# Designing a minibinder for a cyanobacterial excinuclease domain protein

The target is the excinuclease ABC C subunit domain protein from Cyanobacteriota.

Target sequence: MPTNDSDLQIQARRILDAIAFIPFEQCQPLTRGFETIPARPGIYAIRHRTDGLLYIGKTKSLRGRFSGGHKAFLWAWLDKYSAEDIRIAVQTISHWQNPALLLELEAIILRATEPPYNVQIPTEM

Starting binder: SEAEARREWRRGMRRAGLPPAKFRAGLRLFHEAGRQVQAEVPRLSKILLPFEISVYLGNLAKEYWEKAGVKLTKAQKRVVLAEFYRQQ

All structures and outcomes here are computed predictions rather than measurements, and real binding may differ.

## 1. I47R

Problem: What happens when arginine replaces isoleucine in the binder's second helix?

Solution: I47R leaves predicted binding about the same. Neither version has a reliable placement on the target, so there are no contacts to interpret. The starting design remains the baseline.

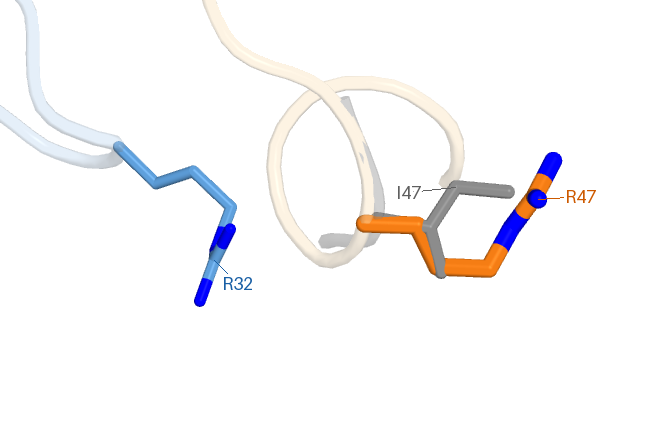
I47R near target R32, with the old side chain gray, the new one orange and the target blue. Here and below, any dashes link polar atoms that lie close in one sampled model; only those that persist from model to model count as bonds in the text.

## 2. S45Y

Problem: How does tyrosine compare with serine in the same helix?

Solution: S45Y is predicted to bind more weakly and is set aside. The binder's placement is uncertain with either residue, leaving the loss unexplained.

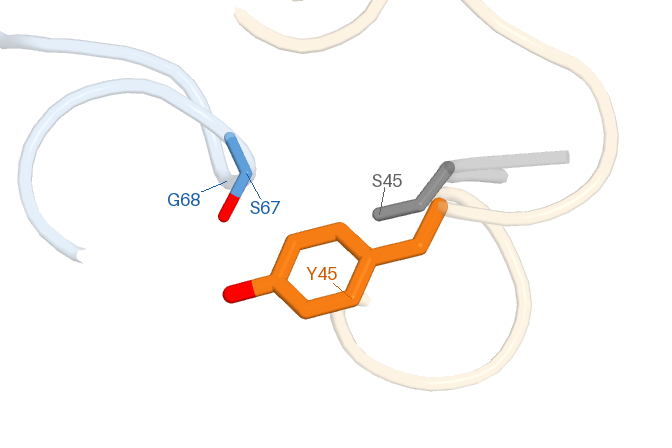
S45Y with target S67 and G68.

## 3. L49T

Problem: What does threonine do in place of the loop leucine before binder helix 3?

Solution: L49T brings a predicted gain and becomes the baseline. The binder now adopts a well-defined position, with T49 against target L30 and T31. The shorter, more polar side chain may fit this target loop more easily.

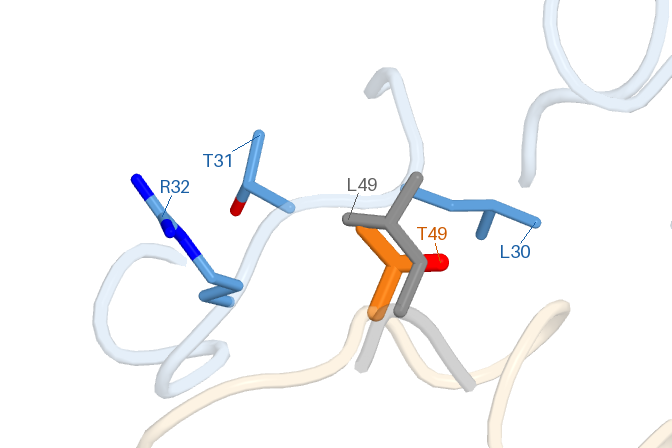
L49T with target L30, T31 and R32.

## 4. P50Y

Problem: What if the proline opening binder helix 3 becomes tyrosine?

Solution: P50Y causes a large predicted loss. Proline nestles against target L30, F34 and F73, whereas the tyrosine variant cannot be placed reliably. This hydrophobic patch probably suits a compact, rigid ring.

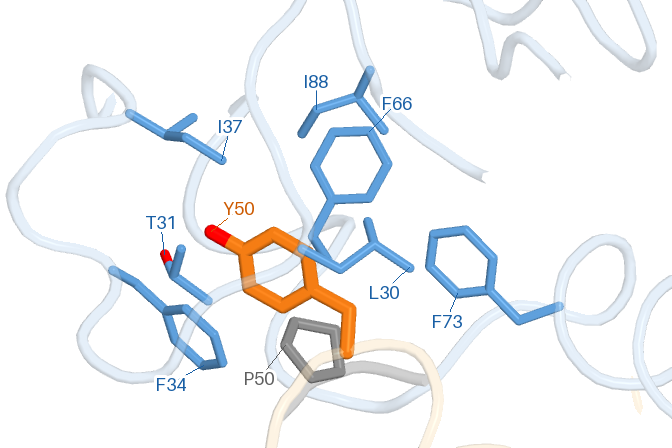
P50Y among target residues including L30, F34, F66 and F73.

## 5. N59L

Problem: How does leucine fare in place of asparagine in binder helix 3?

Solution: N59L is predicted to bind more weakly, so asparagine stays. Both side chains rest on target W77, and the contacts do not explain the difference.

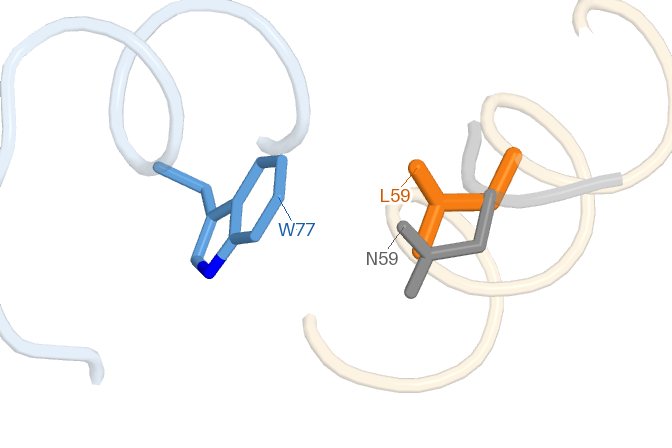
N59L beside target W77.

## 6. P50Q

Problem: What does glutamine do at binder position 50?

Solution: P50Q gives a predicted loss, though a smaller one than tyrosine. The placement that sets proline against target L30, F34 and F73 again becomes uncertain. A flexible, polar chain seems a poor substitute for the nonpolar ring, and proline stays.

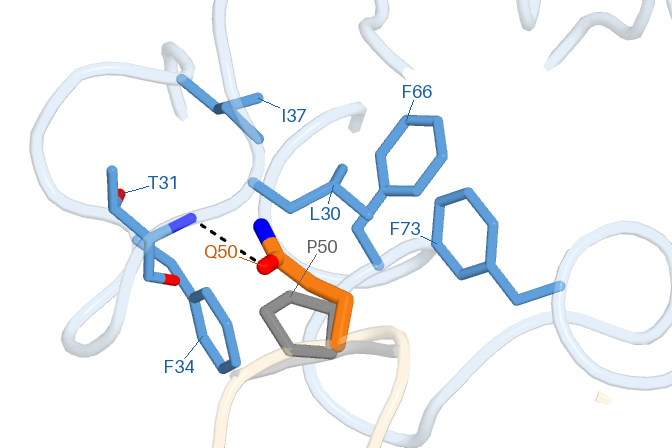
P50Q among target residues including L30, F34 and F73.

## 7. W9V+K62E+K74I

Problem: What follows from changing binder helices 1, 3 and 4 together?

Solution: W9V+K62E+K74I is predicted to bind far more tightly and becomes the baseline. Binder position 9 makes no lasting contact either way. E62 lies against target W77, where lysine had no steady partner. Binder K74 had packed on target L78 and formed a salt bridge with D79, while isoleucine only grazes L78 and K80.

Elsewhere, binder K46 gains a backbone hydrogen bond to target R32, and binder F51 shifts from target W77 to A76 and S82. No single mutation can take the credit.

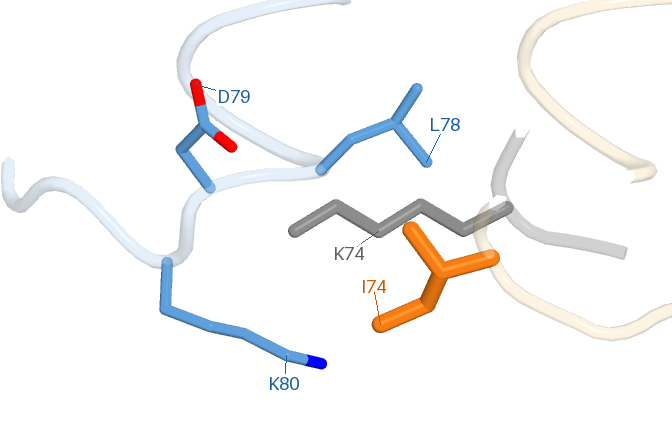
K74I with target L78, D79 and K80.

## 8. V41R

Problem: How does arginine compare with valine in binder helix 2?

Solution: The result for V41R is a predicted loss. Valine sits against target G68, which arginine scarcely reaches, and binder T49 loses target L30. A short, nonpolar side chain may lie better against the backbone that glycine leaves exposed.

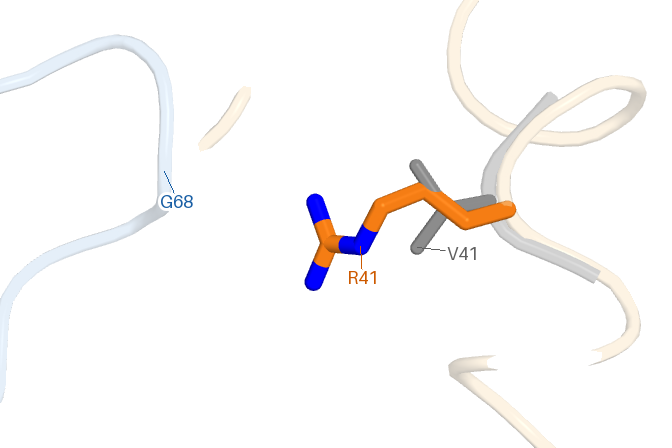
V41R near target G68, with the old binder overlaid on the new pose.

## 9. S54F+G58Y+K77I

Problem: What comes of aromatic rings in binder helix 3 and an isoleucine in helix 4?

Solution: S54F+G58Y+K77I is predicted to bind more weakly and is dropped. F54 trades serine's hydrogen bond to the target H70 backbone, and its contact with F73, for packing on G69, H70 and L74. Y58 covers target L74, W77 and L78, where glycine made only glancing contact. Binder position 77 keeps target L78.

Meanwhile, binder V41, T49 and P50 lose target G68, L30 and F66, respectively. The added bulk may unseat that part of the interface.

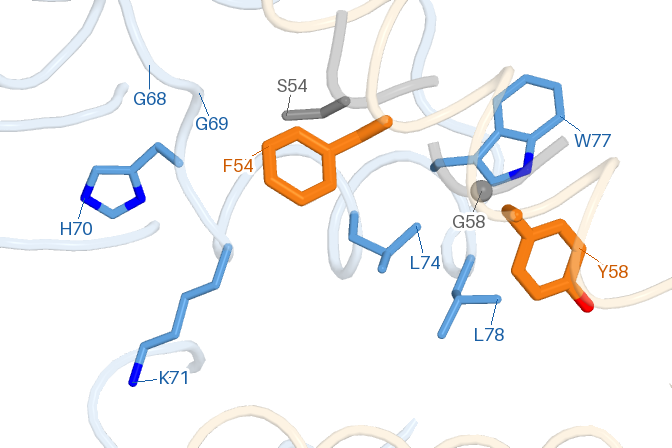
S54F+G58Y with target residues including H70, L74, W77 and L78.

## 10. S54G+N59Y+R78K

Problem: What if binder helix 3 takes glycine and tyrosine while helix 4 swaps arginine for lysine?

Solution: S54G+N59Y+R78K produces a large predicted loss. G54 gives up the hydrogen bond to target H70 and the packing on F73. Y59 leans on target W77, which asparagine only brushed, and K78 retains target W75, L78 and the D79 salt bridge. Glycine may loosen the helix, but its effect cannot be separated from the others.

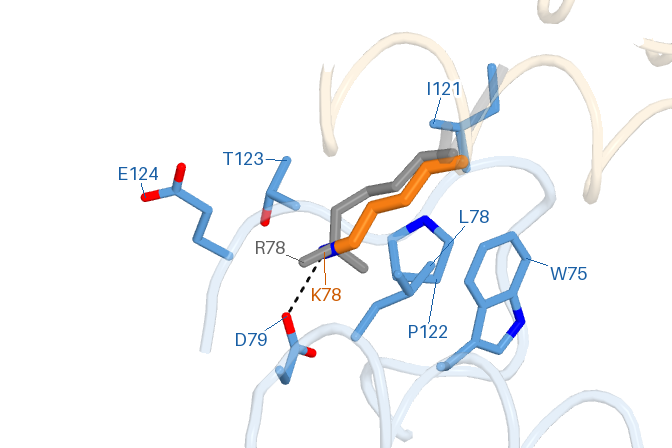
R78K with target residues including W75, L78, D79 and P122.

## 11. G58N+I74L+L81N

Problem: How do asparagines in binder helices 3 and 4 fare alongside an isoleucine-to-leucine swap?

Solution: Weaker binding is predicted for G58N+I74L+L81N, so the baseline holds. N58 meets target L74 more fully than glycine did, and binder position 74 stays peripheral. Binder L81 had packed on target L74, W75 and L78, while asparagine keeps L74 and hydrogen-bonds to W75. That bond may not repay the cost of putting a polar group on a greasy surface, though the mutation is not tested alone.

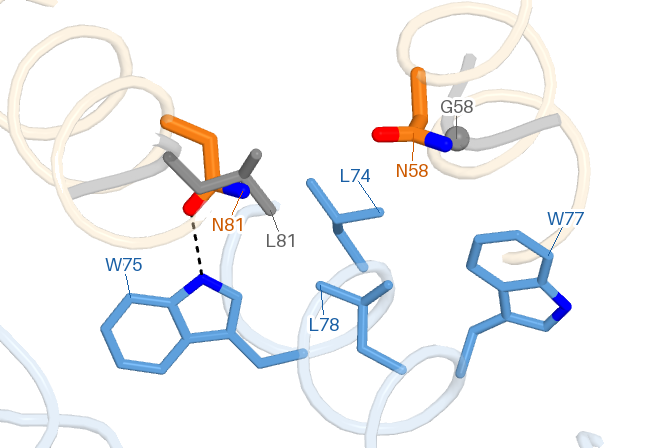
G58N+L81N with target L74, W75, W77 and L78.

## 12. Y85L

Problem: What happens when leucine replaces tyrosine late in binder helix 4?

Solution: Y85L is predicted to bind more tightly and becomes the baseline. Tyrosine contacted target K71 and L74, while leucine contacts K71 and W75. Binder A5 and E8 now reach target Q120 and binder S54 gains target L74, although binder L81 and A82 lose target L78 and P122, respectively. The smaller side chain may let the helices settle differently.

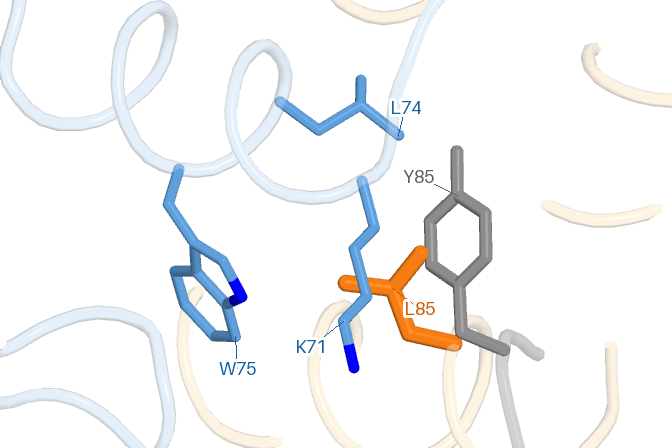
Y85L with target K71, L74 and W75.

## 13. N59L

Problem: What does leucine at binder position 59 do on the current baseline?

Solution: This time N59L makes little predicted difference and is not kept. Asparagine now hydrogen-bonds to target W77, which leucine merely skims, so that bond appears dispensable. Set beside variant 5, this suggests that a mutation's cost depends on the surrounding design.

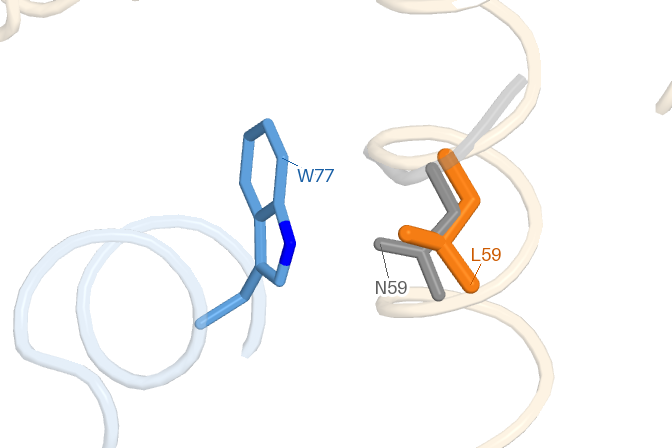
N59L next to target W77.

## 14. S54V

Problem: How does valine compare with serine at binder position 54?

Solution: Predicted binding is essentially unchanged with S54V, and serine stays. Valine keeps target F73 and L74 but lacks the hydrogen bond to the H70 backbone. Its extra nonpolar surface may compensate.

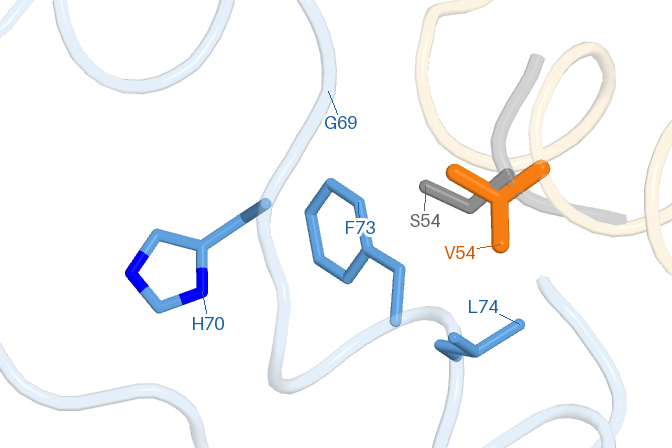
S54V with target G69, H70, F73 and L74.

## 15. S54A

Problem: What about alanine at the same position?

Solution: S54A gives a predicted loss. Like valine, alanine touches target F73 and L74 without bonding to H70, but it may be too small to make up the difference. Binder A5 and E8 also lose target Q120.

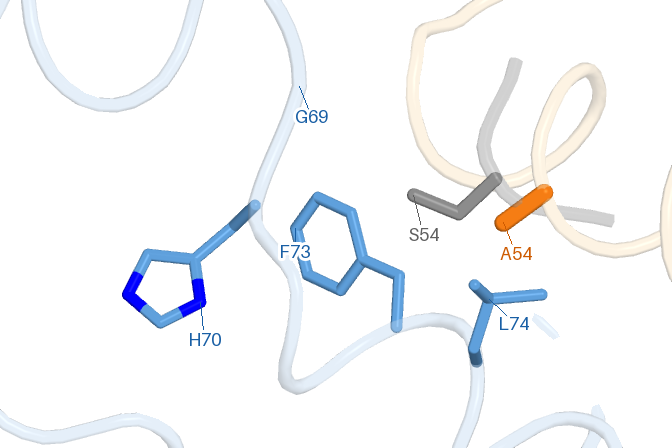
S54A with target G69, H70, F73 and L74.

## 16. S54W+G58S+I74K

Problem: What if tryptophan and serine enter binder helix 3 while lysine returns to position 74?

Solution: S54W+G58S+I74K is predicted to bind more weakly and is dropped. W54 preserves serine's bond to target H70 and its packing on F73 and L74. S58 rests on target W77, and K74 forms a salt bridge with target E124, both previously faint contacts. However, binder V41 and I53 lose target G68, and binder T49 loses target L30. As in variant 9, added bulk may displace neighbors.

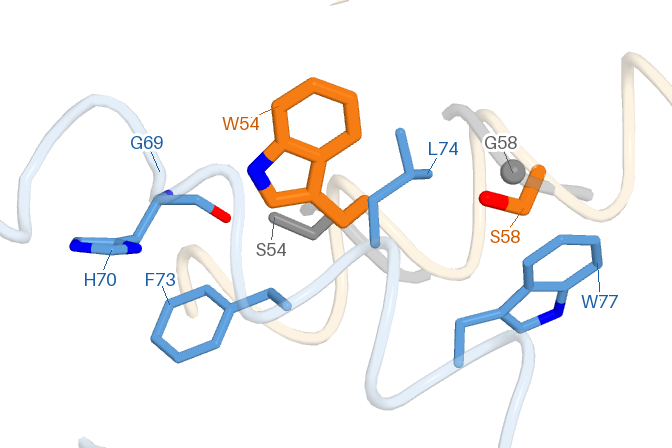
S54W+G58S with target G69, H70, F73, L74 and W77.

## 17. A5L+I47Y+N59M

Problem: What do larger side chains in binder helices 1, 2 and 3 do together?

Solution: A large predicted loss follows from A5L+I47Y+N59M. Binder position 5 loses its backbone hydrogen bond to target Q120, and binder E8 also leaves Q120. Y47, like isoleucine, only brushes target R32, while M59 grazes target W77 without asparagine's hydrogen bond. Disturbing helix 1 may contribute, but no mutation is isolated.

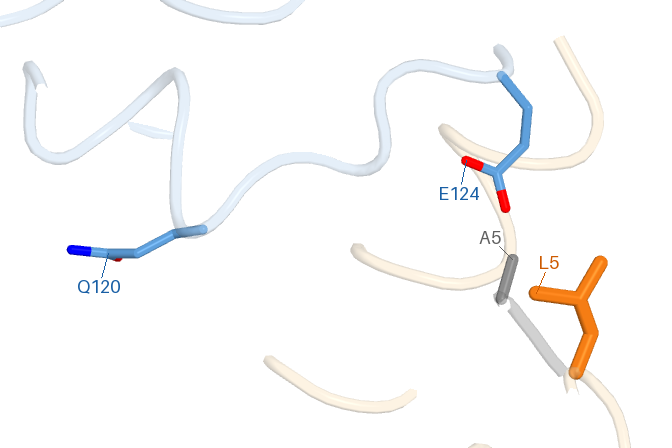
A5L with target Q120 and E124.

## What this target wants from a binder

The best design is variant 12, which carries W9V+L49T+K62E+K74I+Y85L and is predicted to bind far more tightly than the start.

Final binder: SEAEARREVRRGMRRAGLPPAKFRAGLRLFHEAGRQVQAEVPRLSKILTPFEISVYLGNLAEEYWEKAGVKLTIAQKRVVLAEFLRQQ

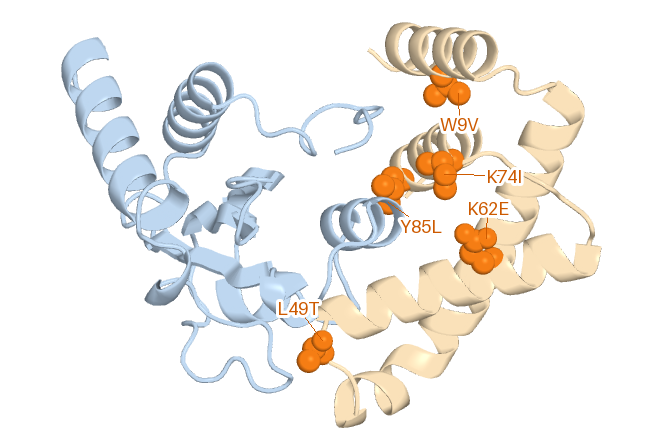
The final complex, with the target pale blue, the binder pale orange and side chains that differ from the start as orange spheres.

The predictions favor an interface carried by binder helices 3 and 4 and the loop leading into helix 3. A small T49 meets target L30 and T31, a compact P50 fits against target F34, F66 and F73, and an aromatic F51 covers target L30, F73 and A76. Binder position 54 does best with serine, which bonds to the target H70 backbone, or with valine. Nearby, binder V41 is preferred over arginine against target G68.

In the model, binder V55, N59 and E62 gather around target W77. Nonpolar binder residues L81, A82 and L85 cover target W75, with leucine favored over tyrosine at 85. Binder R78 combines packing with a salt bridge to target D79.

The predictions argue against tyrosine or glutamine at binder position 50 and alanine at 54. Less certainly, because these mutations appear only in combinations, they disfavor glycine or aromatics at 54, larger residues at 58 and a polar residue at 81. Overall, they favor side chains that fit without costing their neighbors a place on the target.